The target is tRNA (pseudouridine(54)-N(1))-methyltransferase from Methanospirillum hungatei JF-1.

Target sequence: MTSFTVIGHTACTDASFPLDDLPGKGGRMDLLCRAVASSLFLSHGIREDTTCDIMLLGQPHPGRIIRFDGSALRSLSPDERNIASSIKRALAIPAGKTFREAGPGLLTRKGTLADQLSEKHYAVLDESGVDIRKVATEELPDAFLLSDNRNFSDDEMELIRDIPKYSLGPAIVHADHAIVLILNEIDRRRSGWI

Starting minibinder sequence: GFFDRNGRFDDRRFLRFLRREYPDDLRRFDYYRRRGDDRRLFEDIEKLFDKLDERAEELFKPGELQSAFDFVQRYAYNN

Computed backbone of the complex, before any changes:
């Protein structure tokens, strides 16, 4: 089981954003859609042991979480428009602090980064972190926190202060590409490819 | 709890509870629904969800909270 949480610092938190302006009126929803796609899609199907949570911290009500659960998802395709349409559907469902289902494998709740971090052992991706290739398999967590195109806020930095920080390599890459690199590392270890 | 002996959520018992404990919330649902103010109705539903979340361990057995939320949503939009 592998989990991702991707923070969308400006991402719209209600269903009002248009599908044809994900970067602008969506508040960089395009980045979150690509992260979802990178987490879940293979050439022939969906990663059934993977969950991708996106945190929407934009307006009108910051603190909405949408979970894409690969074990239960149906009818999702990897294009940004289809994923954004699912996000809009989830945002149209009133939510409390416990996940509610908006569709098979599509869940939503209100919550904070602290709430997400309390559910699992996370690693944070950071270019100055320990090279993930040097981390022993038994020490590698099943949960990974990524930011969108913005740095972690001061409050977020405080929450992650003591969480292990890992590097993926010498190049700084976007969240969706970072997710692919993490999944490749995990795939190689689980299958005995070194 | 709010489940009957057949394992079904007891809508009538839960509605009586809501009328006793949250009469103002239910009145605002009726008010915004009649005005067609869908944004305010959505927001007030989520406010009631927050109140129920705060009391969830007191009020609900495992699994009851989601049925309670489903009921509140149905009631708010269709009452």
């Amino acid at each position: 089981m592998t989990s991702f949480t991707v923070i969308g610092h400006t991402a719209c938190t209600d269903a009002s954003f248009p599908l044809d302006d994900l970067p602008g009126k969506g508040g960089r929803m395009d980045l979150l859609c690509r992260a979802v796609a990178s987490s879940l899609f293979l050439s022939h199907g969906i990663r059934e042991d993977t969950t991708c949570d996106i945190m929407l911290l934009g307006q009108p009500h910051p603190g909405r979480i949408i979970r894409f659960d690969g074990s239960a998802l149906r009818s999702l395709s990897p294009d940004e428009r289809n994923i954004a349409s699912s996000i809009k559907r989830a945002l149209a469902i009133p939510a409390g602090k416990t996940f509610r289902e908006a569709g098979p494998g599509l869940l939503t709740r209100k919550g904070t980064l602290a709430d997400q971090l309390s559910e699992k052992h996370y690693a944070v991706l950071d270019e100055s972190g320990v090279d993930i290739r040097k981390v022993a398999t038994e020490e590698l967590p099943d949960a990974f926190l990524l930011s969108d195109n913005r740095n972690f806020s001061d409050d977020e930095m405080e929450l992650i202060r003591d969480i292990p920080k890992y590097s993926l390599g010498p190049a700084i890459v976007h969240a969706d590409h970072a997710i692919v690199l993490i999944l490749n590392e995990i795939d190689r270890r689980r299958s005995g490819w070194i | 709890g709010f489940f009957d002996r057949n394992g079904r959520f007891d809508d009538r018992r839960f509605l009586r509870f809501l009328r006793r404990e949250y009469p103002d919330d239910l009145r605002r649902f009726d008010y915004y629904r009649r005005r067609g103010d869908d944004r305010r109705l959505f927001e007030d539903i989520e406010k009631l969800f927050d109140k129920l979340d705060e009391r969830a361990e007191e009020l609900f057995k495992p699994g009851e909270l989601q049925s309670a939320f489903d009921f509140v949503q149905r009631y708010a939009y269709n009452n």

All structures and binding effects described here are model predictions, and none should be taken as an experimental result.

Step 1 makes the substitution F69L in helix 4 of the binder, and computed binding is essentially unchanged. F69 lies against target G96 and R100, while the smaller leucine reaches only R100. The contact between the ring and G96 therefore seems to add little in this setting. The starting design remains the current lead.

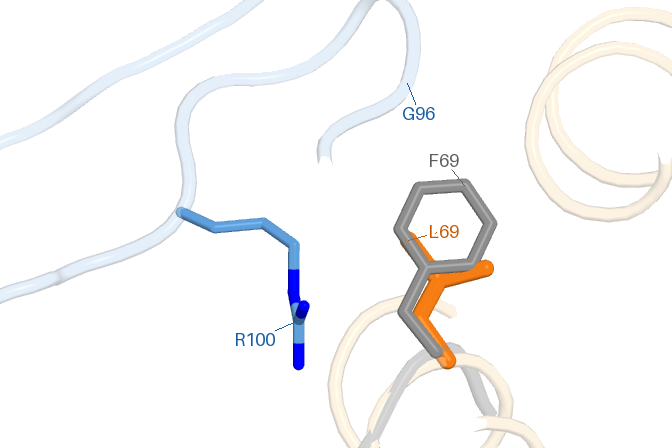
F69L beside target G96 and R100, with the old side chain in gray, the new one in orange and target residues in blue. Dashes in these pictures mark polar contacts in a single prediction; the text counts only contacts that most of the models share.

Step 2 tries D70N, also in helix 4, and the variant performs about as well in silico as the current lead. The binder's aspartate forms a salt bridge with target R100, which becomes a hydrogen bond when the neutral, similarly sized asparagine takes its place. A polar partner for the arginine appears to be enough here, even without a charge. D70 is retained.

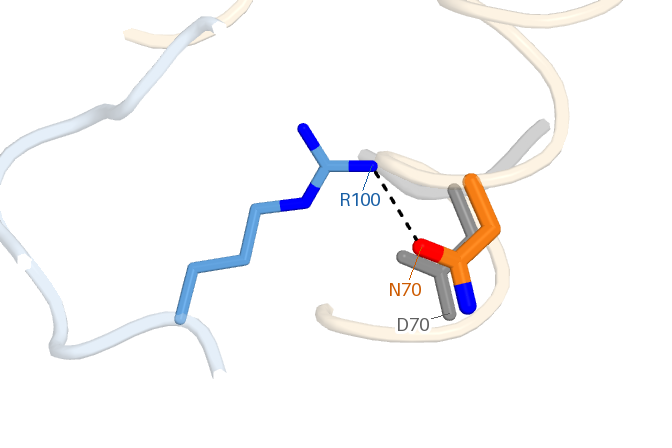
D70N shown with target R100.

Step 3 introduces D53W in helix 3, and the modelled interface deteriorates sharply. D53 rests against target K97 and hydrogen-bonds to its backbone. Tryptophan touches K97 and T98 but does not make that bond. Elsewhere, binder F69 gains contact with target T98, while binder F49 and Q73 lose their packing against target G96 and P94, respectively. The likely cost is a lost backbone hydrogen bond together with a bulky ring that disturbs neighboring contacts. The substitution is discarded.

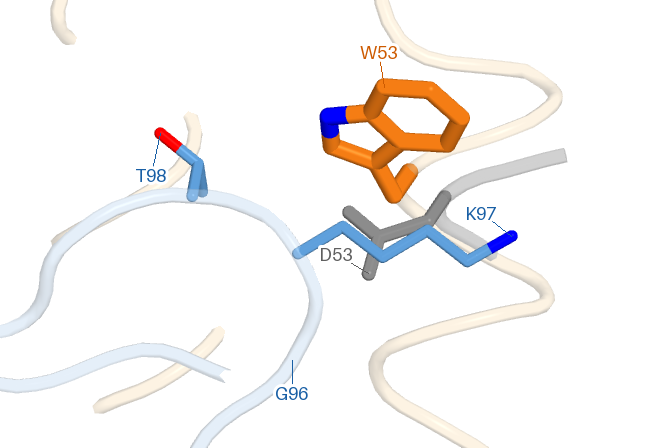
D53W alongside target G96, K97 and T98.

In step 2's parent design, which still leads, step 4 places F42I in helix 3, and the result is far less likely to bind, by the model. The phenylalanine spans target A92, I93 and P94, where a helix gives way to a loop. Isoleucine reaches only P94, and binder E46 also stops packing against target A95. Both side chains are hydrophobic, so the difference probably lies in the reach and broad face of the aromatic ring. F42 stays.

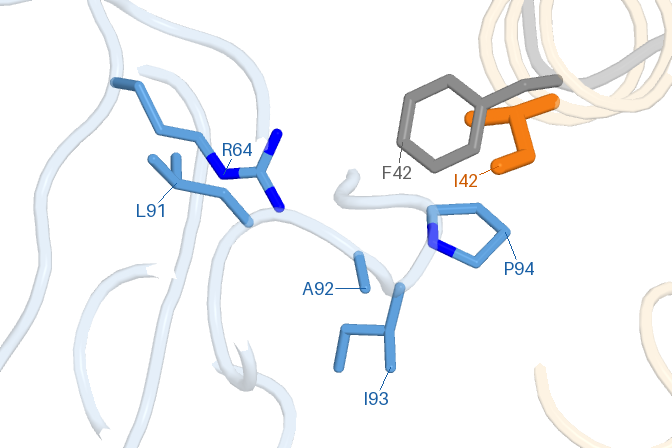
F42I with target R64 and the stretch from L91 to P94.

Step 5 makes the same exchange two turns along the helix, F49I, and computed binding goes up slightly. F49 contacts target P94, A95, G96 and R100, whereas isoleucine confines itself to P94 and A95. Around it, binder E46 gains a salt bridge with target K110, and binder D53 gains a hydrogen bond to the backbone of target T98 while giving up its packing against K97. A more compact side chain may let these polar neighbors settle into better positions, outweighing its smaller footprint. The F49I variant becomes the current lead.

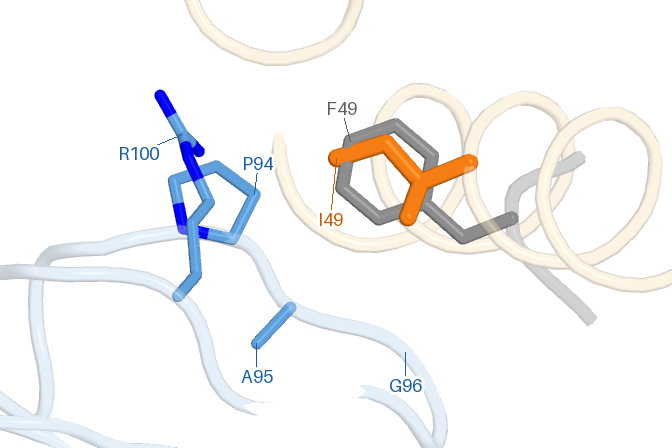
F49I near target P94, A95, G96 and R100.

Step 6 reverses a charge in a binder loop with K61E, which is computed to be neutral. Neither lysine nor glutamate makes a lasting contact with the target from this position. Binder E43 picks up some packing against target H61, with no evident benefit. The current lead keeps K61.

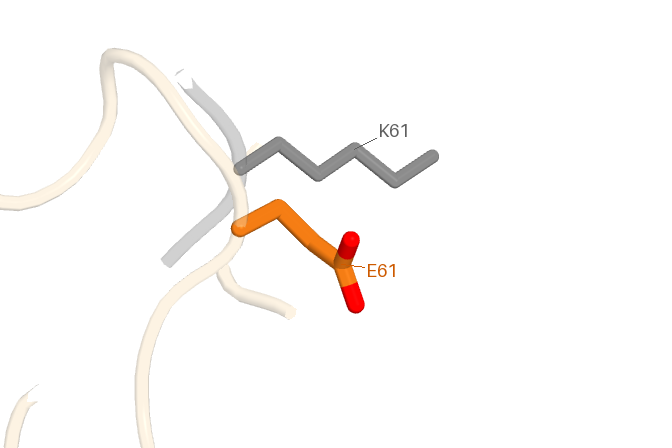
K61E on the binder, with no target residue near enough to be drawn.

Step 7 puts Q73E into helix 4, leaving the design about as likely to bind, by the model. Both side chains sit against target P94, and the glutamine's hydrogen bond to target R100 becomes a salt bridge with glutamate. A charged group is more costly to strip of water, which may offset the added attraction. As at binder position 70, charged and neutral partners for R100 fare alike. Q73 is kept.

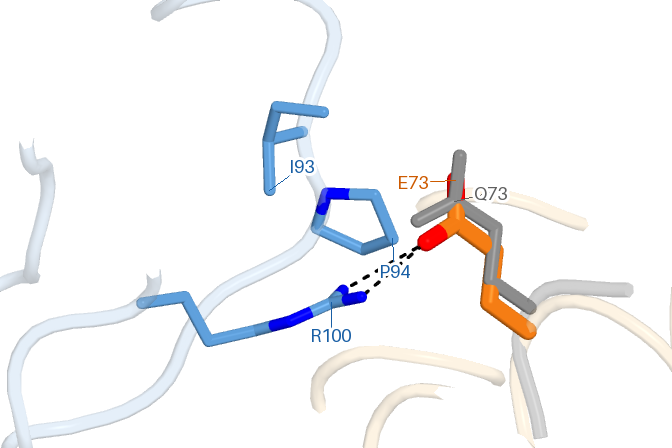
Q73E with target I93, P94 and R100.

Step 8 tests F42Q, which underperforms the current lead in silico by a wide margin. The model cannot place this variant reliably on the target, so there are no new contacts to interpret. The substitution removes the ring that covers target A92, I93 and P94, and a flexible, polar amide is plausibly a poor match for that nonpolar patch. Taken with F42I, this suggests that the position needs both hydrophobic character and enough reach. The phenylalanine remains.

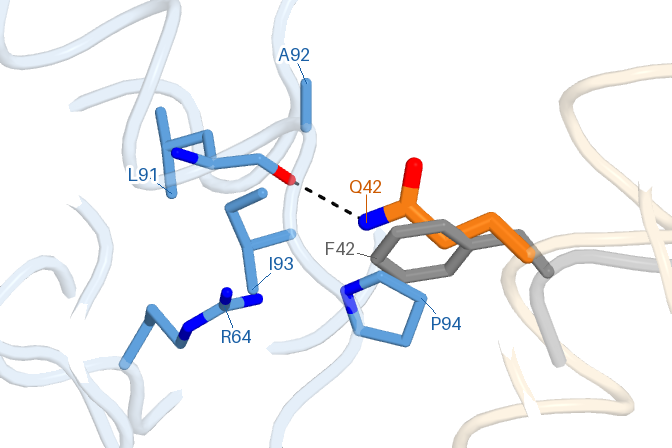
F42Q shown with target R64, L91, A92, I93 and P94.

Step 9 shortens an acidic side chain in helix 3 with E46D, and computed binding goes down steeply. In the current lead, E46 forms salt bridges with target R64 and K110, hydrogen-bonds to the backbone of A95, and lies against P94, A95 and K110. The aspartate variant yields no trustworthy binding arrangement. Since the charge is preserved, the likely problem is length: with one methylene fewer, the carboxylate may be unable to reach these partners together. E46D is dropped.

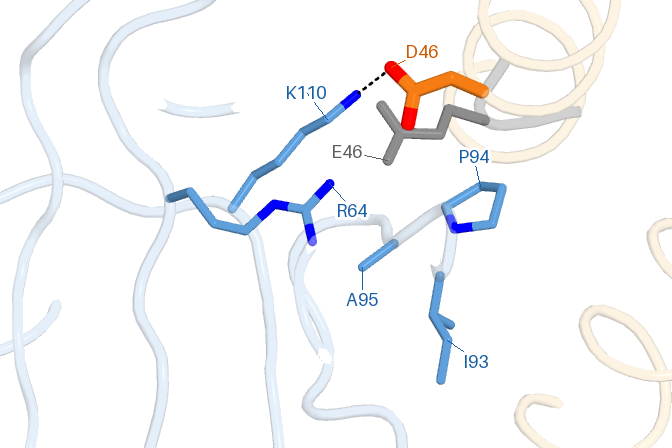
E46D with target R64, I93, P94, A95 and K110.

Step 10 tries E46V at the same site, and it is computed to be unfavorable. Valine preserves the packing against target P94, A95 and K110, but cannot supply the salt bridges or the hydrogen bond to the A95 backbone. Other binder residues suffer too: F42 loses touch with target A92, L65 loses touch with target T98, and D53 no longer bonds to the backbone of target K97. Packing alone seems unable to replace a well-placed carboxylate, although the setback is smaller than with aspartate. The current lead keeps E46.

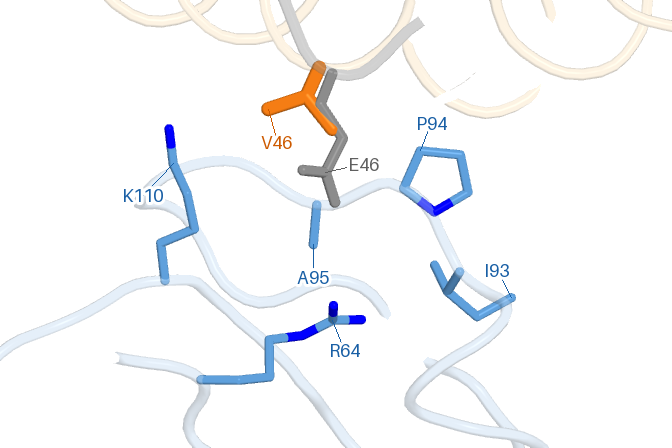
E46V among target R64, I93, P94, A95 and K110.

Step 11 lengthens another acidic side chain with D53E, and the modelled interface improves slightly. In the current lead, D53 hydrogen-bonds to the backbone of target K97 and T98 and to the T98 side chain. Glutamate keeps these bonds and also lies against target G96 and K97. Its extra methylene appears to let it follow the loop more closely while still offering the hydrogen-bond acceptors that tryptophan lacks. D53E is carried forward with F49I.

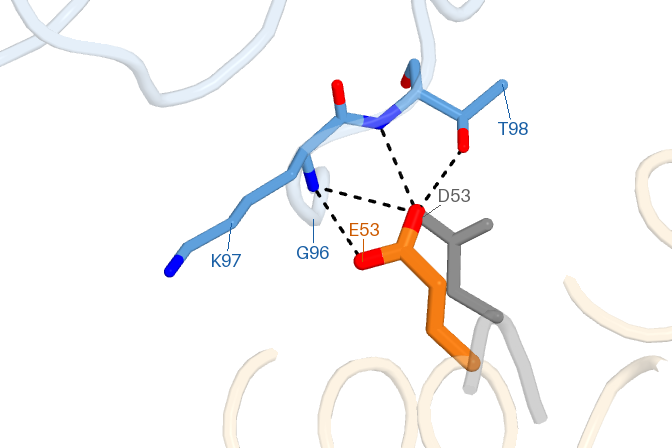
D53E next to target G96, K97 and T98.

Step 12 makes F3R in a loop near the binder's N-terminus, and computed binding holds level. Neither residue engages the target in any consistent way, which probably explains why such a large change in chemistry has so little effect. The substitution is not adopted.

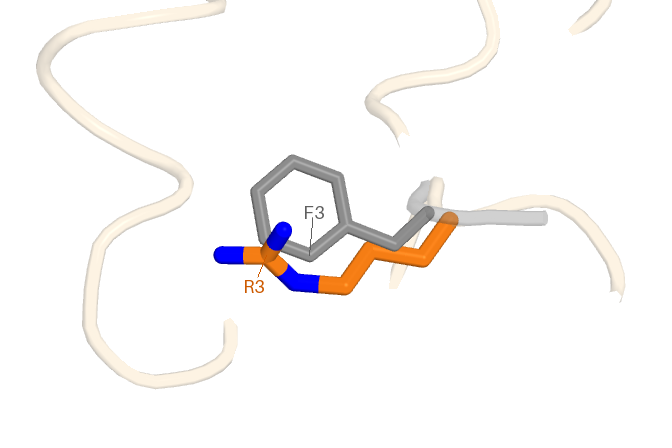
F3R on the binder, with no target residue within drawing distance.

Step 13 applies D70N again, now alongside F49I and D53E, and the modelled interface is neither better nor worse. As before, the salt bridge with target R100 gives way to a hydrogen bond. Binder E53 also loses its packing against target K97. The charge at position 70 thus looks dispensable in both backgrounds, but removing it brings no gain, and D70 stays.

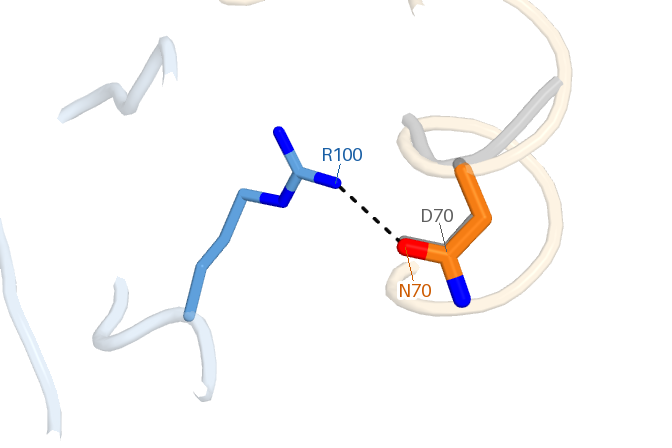
D70N beside target R100.

Step 14 introduces Q66L in helix 4, and the variant narrowly outperforms the current lead in silico. The glutamine only grazes target F99 and R100, and the leucine brushes just as lightly against T98, F99 and R100. Such faint contacts do not explain the gain. Leucine may suit the helix or the edge of the interface a little better, but that is conjecture. Q66L joins F49I and D53E in the current lead.

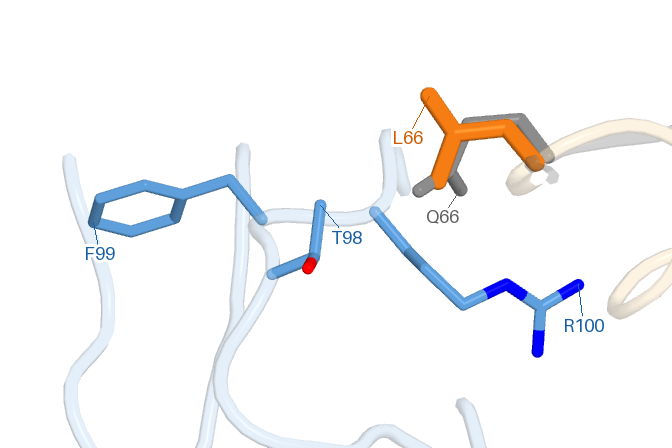
Q66L with target T98, F99 and R100.

Step 15 returns to F69L, and the design becomes slightly more likely to bind, by the model. Phenylalanine and leucine both rest against target R100, and binder E53 loses its packing against target K97, so the contacts offer no clear reason for the improvement. The same substitution is neutral in step 1, which suggests that its value depends on the surrounding residues. Which of F49I, D53E and Q66L makes the difference cannot be separated. F69L is carried forward.

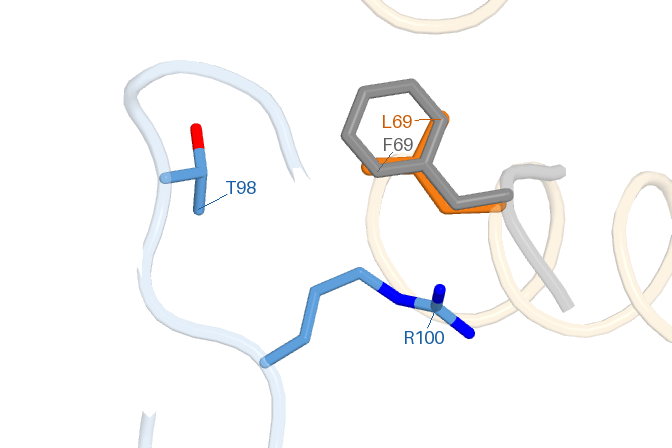
F69L near target T98 and R100.

Step 16 makes E53N, which is computed to be strongly unfavorable. E53 lies against target G96 and hydrogen-bonds to the backbone of K97 and T98 and to the T98 side chain. With asparagine, the model finds no dependable placement for the binder. Asparagine is both shorter and uncharged, but the similarly short aspartate serves reasonably well here in earlier designs, so loss of the carboxylate is the more likely cause. That reading also fits D53W. E53 is retained.

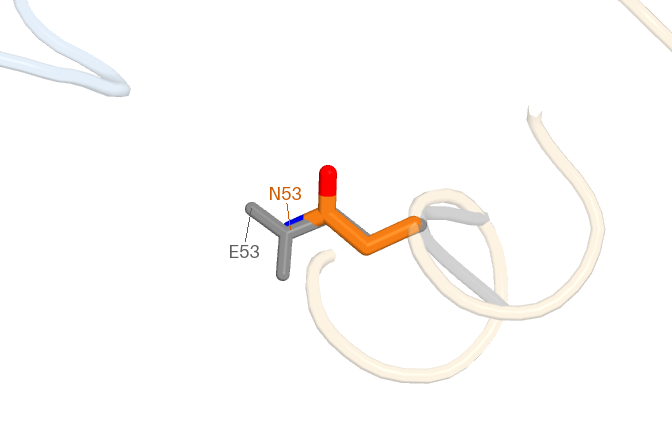
E53N with the old binder superimposed on the new pose and no target residue close enough to be drawn.

The best design overall is the one from step 15, carrying F49I, D53E, Q66L and F69L. Each substitution brings only a slight predicted gain when introduced, yet the combination far outperforms the starting design in silico, and its interface is modelled with confidence.

Final sequence: GFFDRNGRFDDRRFLRFLRREYPDDLRRFDYYRRRGDDRRLFEDIEKLIDKLEERAEELFKPGELLSALDFVQRYAYNN

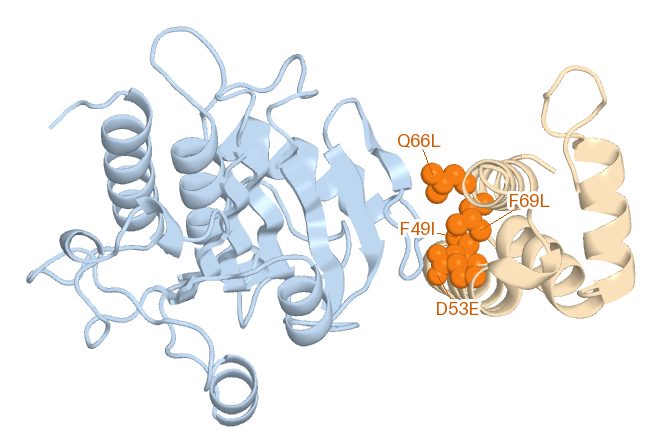
The whole final complex, with the target in pale blue, the binder in pale orange and the side chains that differ from the start as orange spheres.

For this target, the predictions favor a binder whose helix 3 follows the target from A92 to T98, anchored by binder positions 42, 46 and 53. Position 42 does best with phenylalanine, whose ring covers target A92, I93 and P94. Position 46 calls for glutamate, which reaches target R64 and K110 as well as the A95 backbone. Position 53 favors a carboxylate directed at the backbone of target K97 and T98, with glutamate slightly ahead of aspartate. Between these anchors, a compact isoleucine at position 49 is modestly preferred to phenylalanine. Binder E43, I45, D50 and L65 also contact target H61, P94, K110 and T98, respectively, but their preferences are untested.

Helix 4 of the binder, facing target R100, is more tolerant in the model. Leucines at 66 and 69 give small gains in the backgrounds where they are adopted, and positions 70 and 73 each accept an acid or its amide when changed singly. The loop substitutions at binder positions 3 and 61, which lack stable target contacts, offer no predicted benefit. The predictions argue against a smaller or polar residue at 42, a shorter acid or a nonpolar residue at 46, and a bulky aromatic or neutral amide at 53.